Student: The target is an HTH hxlR-type domain-containing protein: MTIYEKGPVCPVATTVNLIGSKWKLLILRELLTKTMRFKELERNIEGISQKMLTQDLRKLEQDGIVIRTVYAEVPPRVEYSLSELGETLRPIIHELRSWGLDYLELEKTQNVPNSK

The starting nanobody, numbered sequentially like the target, is: QVQLVESGGGSVQAGGSLRLSCAASGRTISTYLVAWFRQAPGKERENVAVIDGGTGGTYYAESVKGRFTISRDNAKNTVYLQMNSLKPEDTAVYYCAAAKRLEDLEDEDDDNFYWGQGTQVTVSS

Predicted structure:
């Protein structure tokens, strides 16, 4: 970050701009478990479209969070993994999961049982 | 959508050469990865070569490297597979296919994956 950009940079807004979508966060959740191929990600993220997965992987790659590796073999093999920067998001994803679990427990104790 | 038509198959003696053509229509090949696959009787279909229609980058299976050359002519919207030093083991139905991304070539049944009808190549000893 440079001092010649407009106004003070909000760190939370910076994080939201980089990873602040449902699909990007779920992609990061999956890649924190292991290196994956596109079809593995598509299968593991319920409801994501091929178009959305392609767009968000491209953006995460452009932002230096995800690495797209092409192996020079036939048939081609393409894998997605976290960069060193991407790995630093692990505590953030952990806290999101932890907060979500707490919220789900609160919902059970304050409401009629949720539809499963 | 892109339509693909193969031609140039036939019979040849071992050591000979053939050139397969994959003519595309409906869409320009410059936005596709175009691949040649082959399937011999009783065997699984295998990818033998890939060309990036836009960049011209090429990939070859080890079994054909140095003998087969994939190339493109964007003006004719056509991809070629030059097959030299043919062996009886090269006998197969050869298919061309088009996909938008390398990831798509891993899954031949993808909706973005288009197949030609196939052309028979027979190499007699």
């Amino acid at each position: 970050m440079t001092i010649y950009e407009k106004g003070p940079v909000c760190p939370v807004a910076t994080t939201v701009n980089l990873i602040g979508s449902k699909w990007k966060l779920l992609i990061l959740r999956e890649l924190l478990t292991k290196t994956m191929r596109f079809k593995e990600l598509e299968r593991n993220i319920e409801g994501i479209s091929q178009k959305m997965l392609t767009q968000d992987l491209r953006k995460l790659e452009q932002d230096g969070i995800v690495i797209r590796t092409v192996y020079a073999e036939v048939p081609p093999r393409v894998e997605y993994s976290l960069s060193e920067l991407g790995e630093t998001l692990r505590p953030i994803i952990h806290e999101l999961r932890s907060w979500g679990l707490d919220y789900l427990e609160l919902e059970k104790t304050q409401n009629v049982p949720n539809s499963k | 959508q892109v339509q693909l038509v193969e031609s140039g198959g036939g019979s040849v003696q071992a050591g000979g050469s053939l050139r397969l053509s994959c003519a595309a229509s409906g869409r320009t090949i410059s936005t596709y990865l175009v691949a040649w696959f082959r399937q011999a009787p009783g065997k699984e279909r295998e990818n033998v070569a890939v060309i990036d229609g836009g960049t011209g980058g090429t990939y070859y299976a080890e079994s054909v490297k140095g003998r087969f050359t994939i190339s493109r002519d964007n003006a004719k919207n056509t991809v070629y597979l030059q097959m030299n030093s043919l062996k009886p083991e090269d006998t197969a139905v050869y298919y061309c296919a088009a996909a938008k991304r390398l990831e798509d070539l891993e899954d031949e049944d993808d909706d973005n994956f288009y197949w030609g009808q196939g052309t028979q190549v027979t190499v007699s000893s």

Tutor: All structures and binding effects here are computational predictions, not experimental measurements.

Student: Binder G54 has no steady target contact, while R101 rests against target F38. Do G54→R and R101→G together strengthen, weaken or preserve binding?

Tutor: They weaken it greatly, by this estimate, and no reliable binding pose emerges. Losing the contact with F38 may contribute, but the two mutations cannot be separated. The starting design remains our template, the best design so far.

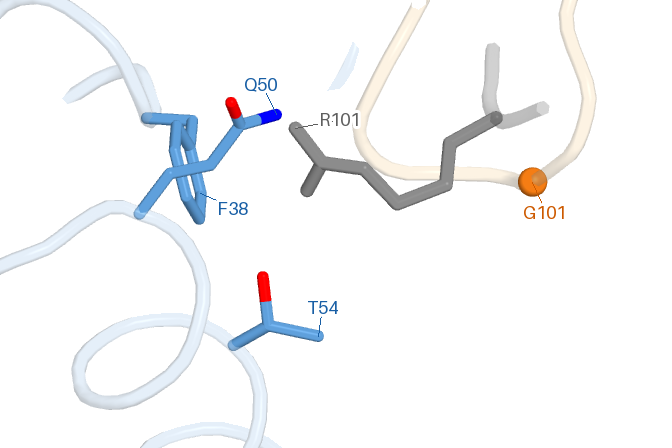
R101→G overlaid on the template's pose near target F38, Q50 and T54, with the old side chain gray, the new one orange and target residues blue. Only one of the repeated predictions is pictured each time, with dashes for its possible hydrogen bonds; the text goes by what most predictions agree on, which may be fewer bonds.

Student: Binder F113, in CDR3, makes no lasting target contact. Would the F113→L variant outcompete the template?

Tutor: Yes, it is predicted to. L113 makes no steady contact either, and binder E106 loses its packing against target R37, so the contacts don't explain the gain. This variant becomes the template.

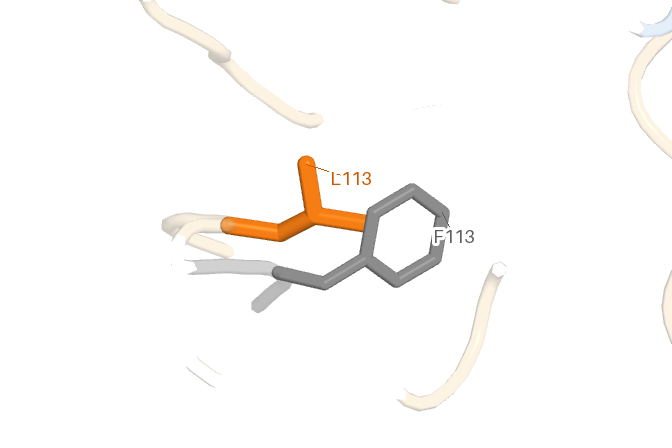
F113→L, with no target residue close enough to draw.

Student: How does G54→R alone, at that noncontacting CDR2 position, compare with the template in affinity?

Tutor: It falls short in the prediction. R54 finds no steady partner, and target P76 gains contact with binder V50 and Y59 while losing L105. That rearrangement may be the cost.

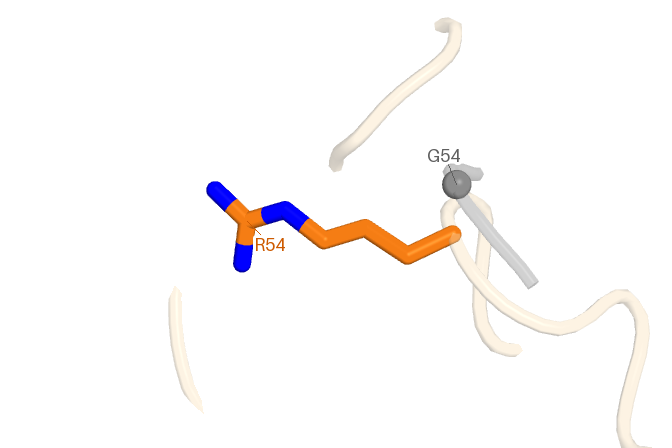
G54→R, with no target residue within drawing range.

Student: Binder Y59 lies against target V70 and A72, and binder L102 against target V70, P76 and V78. After Y59→K and L102→I, does binding go down?

Tutor: Yes, predicted binding goes down. I102 keeps the same partners, while K59 retains only target A72. Either losing the aromatic ring or moving the branch point at 102 could worsen the fit to this nonpolar surface.

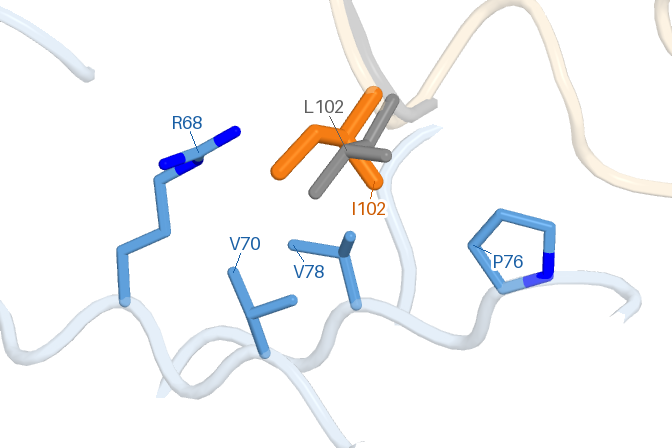
L102→I beside target R68, V70, P76 and V78.

Student: If R101→D and L102→I go into the binder, changing the residues on target F38 and that nonpolar patch, is the complex more or less stable?

Tutor: Far less stable, as modelled, with no dependable pose. Aspartate reverses the charge and lacks arginine's long stem, so it probably covers F38 poorly, though isoleucine may share the blame.

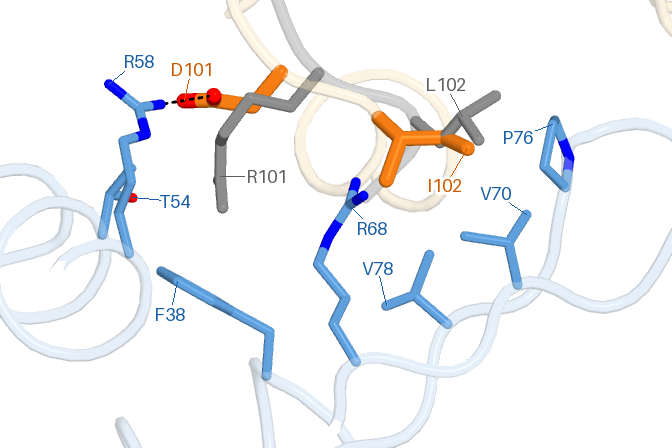
L102→I and R101→D among target F38, T54, R58, R68, V70, P76 and V78.

Student: Binder T58 has no steady partner, unlike R101 on target F38. What is your estimate for binding with T58→A and R101→G?

Tutor: Much weaker, by this estimate, and the binder cannot be placed with confidence. Both variants containing R101→G fare badly, suggesting that the arginine matters, although neither isolates it.

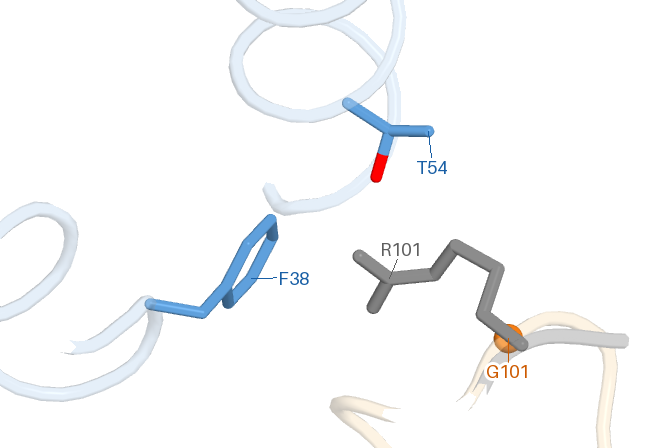
R101→G near target F38 and T54.

Student: Binder E106 forms a salt bridge with target R37, touches P76 and hydrogen-bonds to the V78 backbone. Binder N112 hydrogen-bonds to target Q50. Would a variant with E106→D and N112→F outcompete the template?

Tutor: No, it is expected to lose badly, and its pose is uncertain. Aspartate keeps the charge but may lack the reach, while phenylalanine cannot make asparagine's side-chain hydrogen bonds.

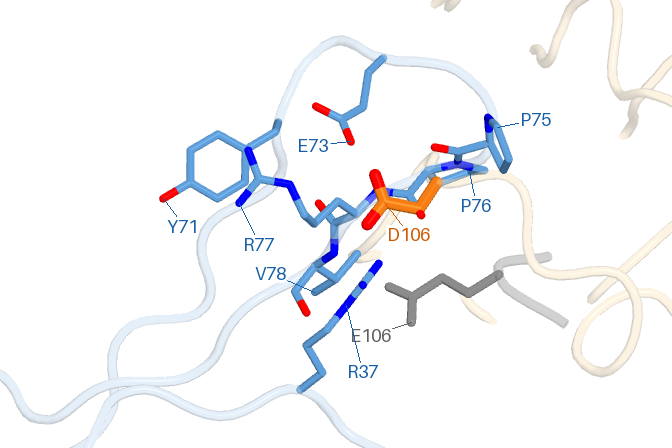
E106→D overlaid on the template's pose, near target residues including R37, P76 and V78.

Student: Binder E103 packs against target F38, V78 and Y80, pairs with R68 and hydrogen-bonds to Y80. Binder V50 grazes target V74, while binder L102 and E106 hold the nonpolar patch and target R37, respectively. How does a variant with V50→R, L102→M, E103→F and E106→D compare in affinity?

Tutor: Its predicted affinity falls far short, with no convincing pose. Phenylalanine cannot replace E103's polar interactions, but any of the four mutations could contribute.

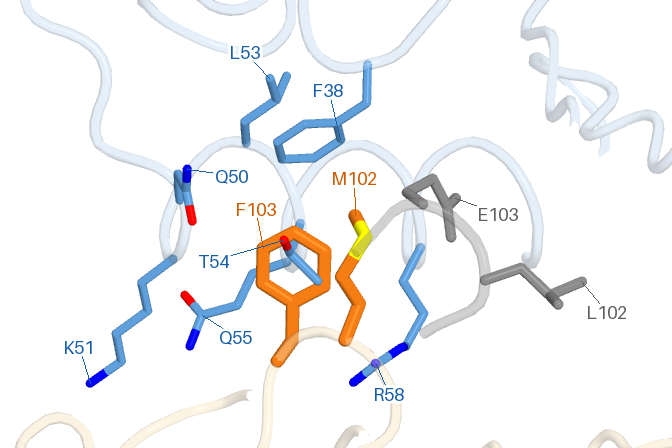
E103→F and L102→M overlaid on the template's pose, near target residues including F38, Q50, T54 and R58.

Student: Binder Y59 touches target V70 and A72, and binder L105 leans on target P76. Does binding drop after Y59→F and L105→G?

Tutor: Yes, computed binding drops sharply, leaving the pose unresolved. Glycine removes a packing side chain and may loosen CDR3, though losing the tyrosine hydroxyl could also matter.

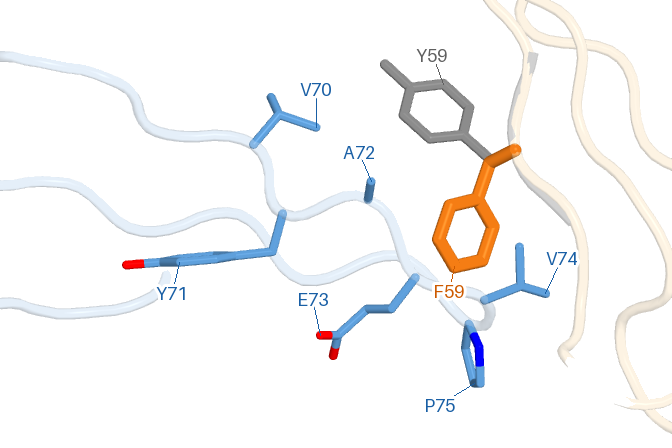
Y59→F overlaid on the template's pose, alongside target V70 through P75.

Student: With only E103→T, replacing the glutamate that engages target F38, R68, V78 and Y80, is the complex more or less stable?

Tutor: Much less stable in the prediction, with no trustworthy pose. Threonine is shorter and uncharged, so it probably gives up both the salt bridge to R68 and the reach to Y80.

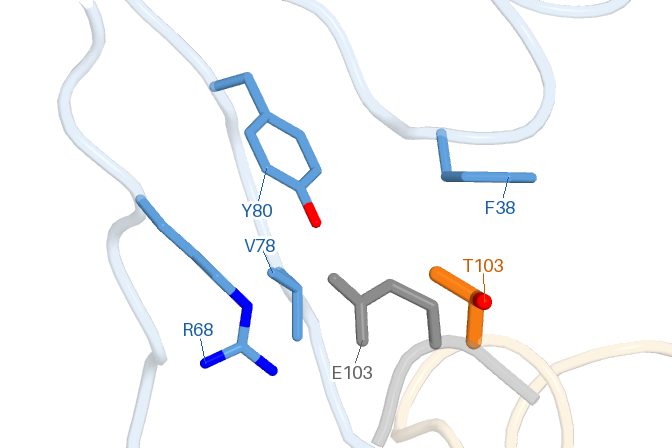
E103→T overlaid on the template's pose, with target F38, R68, V78 and Y80.

Student: Binder E106 pairs with target R37, and binder N112 bonds to target Q50. Do E106→L and N112→F strengthen, weaken or preserve binding?

Tutor: They weaken it severely, by this estimate, and no clear pose emerges. Nonpolar replacements probably suit those polar partners poorly. Since E106→D also fares badly alongside N112→F, the phenylalanine could account for both losses.

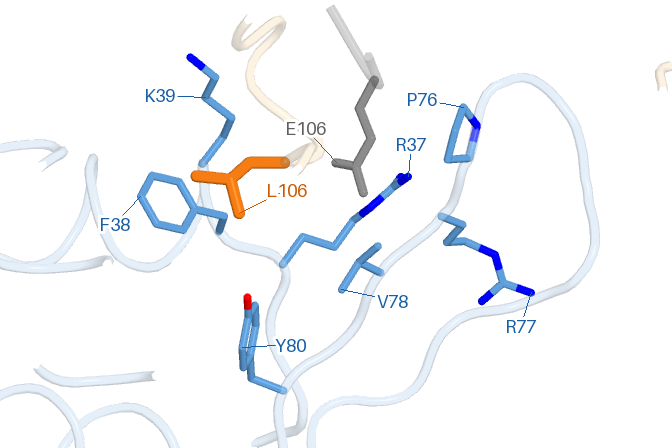
E106→L overlaid on the template's pose, near target residues including R37, P76 and V78.

Student: Binder L102 nestles against target V70, P76 and V78. Would the L102→K variant outcompete the template?

Tutor: No, it is predicted to lose by a wide margin, without a reliable pose. Burying a charge among valines and a proline is probably too costly.

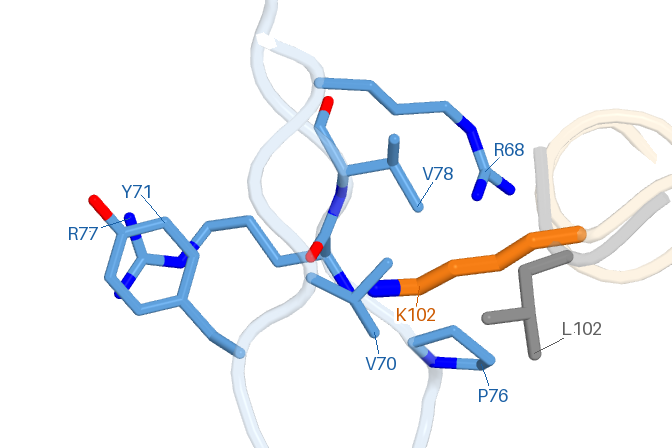
L102→K overlaid on the template's pose, near target residues including R68, V70, P76 and V78.

Student: Binder D110 forms a salt bridge with target K39. How does D110→E, combined with L102→M on the nonpolar patch, compare in affinity?

Tutor: It outperforms the template in the prediction, and both mutations carry forward. M102 still touches target V70, P76 and V78, as suits a flexible hydrophobic side chain, while E110 has no steady contact. These contacts don't explain the gain or show which mutation supplies it.

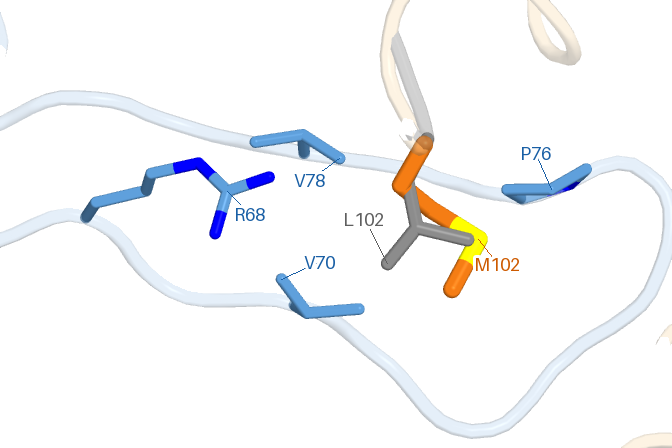
L102→M beside target R68, V70, P76 and V78.

Student: Binder L33 and G54 lack steady contacts, V50 just brushes target V74, and M102 covers the nonpolar patch. After L33→P, V50→Y, G54→R and M102→L, does binding go down?

Tutor: No, predicted binding goes up, making this the template. Y50 packs against target V74 and P76 and hydrogen-bonds to the E73 backbone. R54 forms a salt bridge with target E61 and rests on target R68, despite the nearby positive charges of R58 and R68. L102 keeps the patch, P33 has no steady contact, and binder R101 gains a hydrogen bond to target Q50.

The new CDR2 contacts plausibly help, but no single mutation can take the credit. G54→R loses on its own, so any benefit from it seems to depend on the other changes.

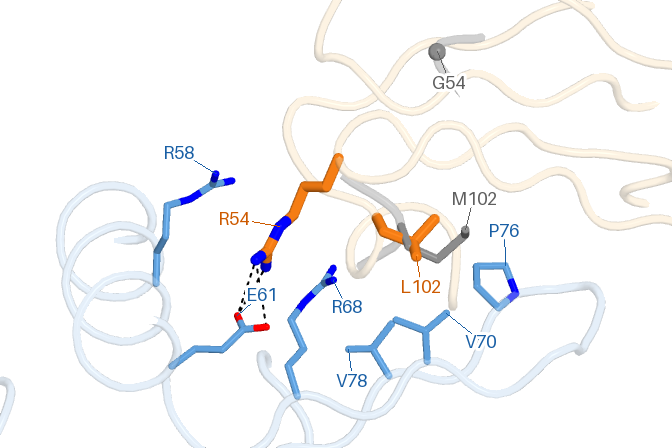
M102→L and G54→R with target R58, E61, R68, V70, P76 and V78.

Student: Binder R101 now hydrogen-bonds to target Q50 and T54 besides touching F38. With R101→M, is the complex more or less stable?

Tutor: Far less stable, as modelled, and its pose is uncertain. Methionine offers a long nonpolar chain, so packing alone seems insufficient. Arginine's charged, hydrogen-bonding tip probably matters too.

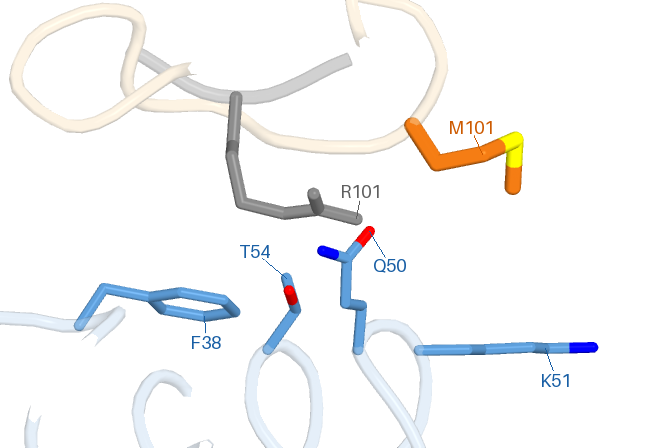
R101→M overlaid on the template's pose, with target F38, Q50, K51 and T54.

Student: Binder Y50 engages target E73, V74 and P76. Binder D104 has no steady partner, while E106 and D107 pair with target R37 and K39, respectively. What is your estimate for Y50→L, D104→H, E106→D and D107→V together?

Tutor: They weaken binding greatly, by this estimate. L50 keeps the packing but loses the backbone hydrogen bond, H104 grazes target Q50, D106 touches only target P75, and V107 has no steady contact. Binder R101 packs against target T54, loses its bond to Q50 and approaches the target's positive R58 and R68. The lost salt bridges and added repulsion are likely contributors.

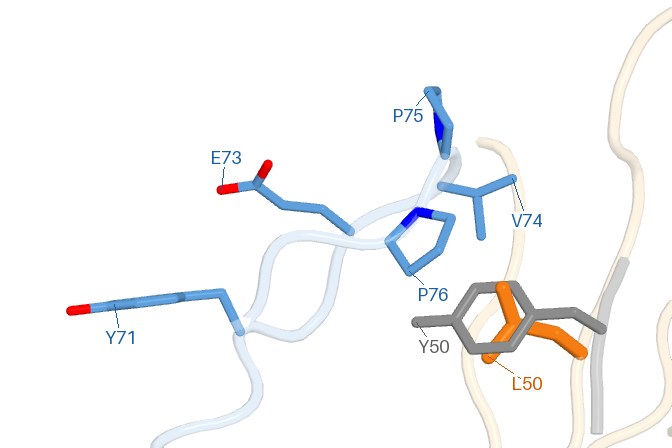
Y50→L near target Y71, E73, V74, P75 and P76.

Student: Binder L105 sits against target P76. Would the L105→Y variant outcompete the template?

Tutor: No, it is expected to lose heavily, with no dependable pose. Tyrosine can pack well against proline, but its larger ring may not fit here.

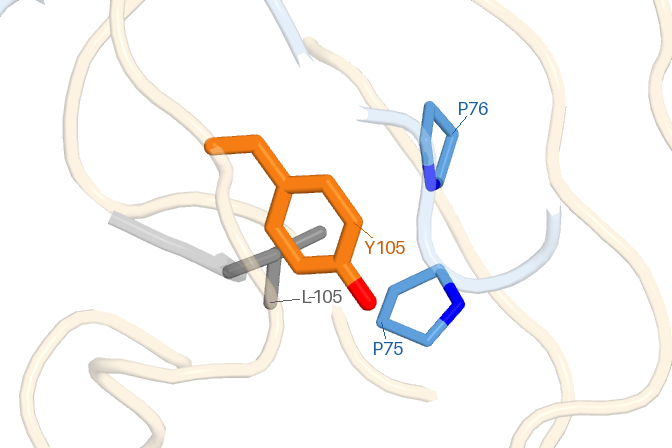
L105→Y beside target P75 and P76.

Student: Which design is best overall?

Tutor: The template carrying L33→P, V50→Y, G54→R, D110→E and F113→L. It is predicted to bind far better than the start, with a confidently modelled interface. Its sequence is: QVQLVESGGGSVQAGGSLRLSCAASGRTISTYPVAWFRQAPGKERENVAYIDGRTGGTYYAESVKGRFTISRDNAKNTVYLQMNSLKPEDTAVYYCAAAKRLEDLEDEDEDNLYWGQGTQVTVSS

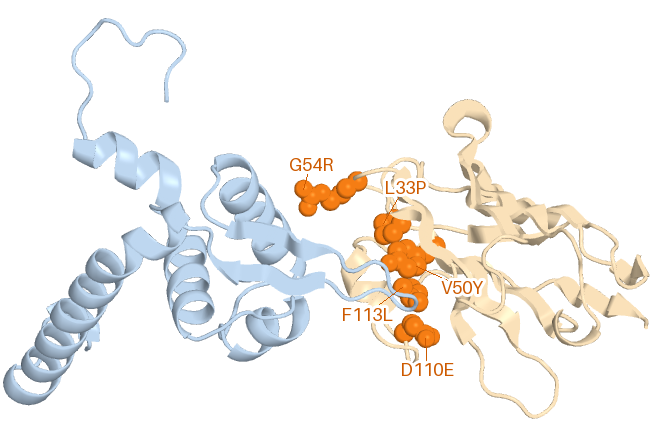
The final complex, with the target pale blue, the binder pale orange and side chains that differ from the start as orange spheres.

Student: What does this target want from a binder?

Tutor: The predictions favor a CDR3 that combines nonpolar packing with well-placed charges. Single mutations support arginine at 101 for target F38, Q50 and T54; a hydrophobic residue at 102 for target V70, P76 and V78; glutamate at 103 for target R68 and Y80; and leucine at 105 for target P76. Both leucine and methionine appear to fit at 102.

Less directly, they favor binder E106 and D107 opposite target R37 and K39. In CDR2, they favor tyrosines at 50 and 59 along the target's A72 to P76 loop, where framework N47 and A61 also touch target V74. Binder R54 can reach target E61, but is favored only in combination with other mutations.

The changes to avoid, by these predictions, are removing arginine's tip at 101, putting lysine at 102, replacing the glutamate at 103 with a short neutral residue, and enlarging 105 to tyrosine.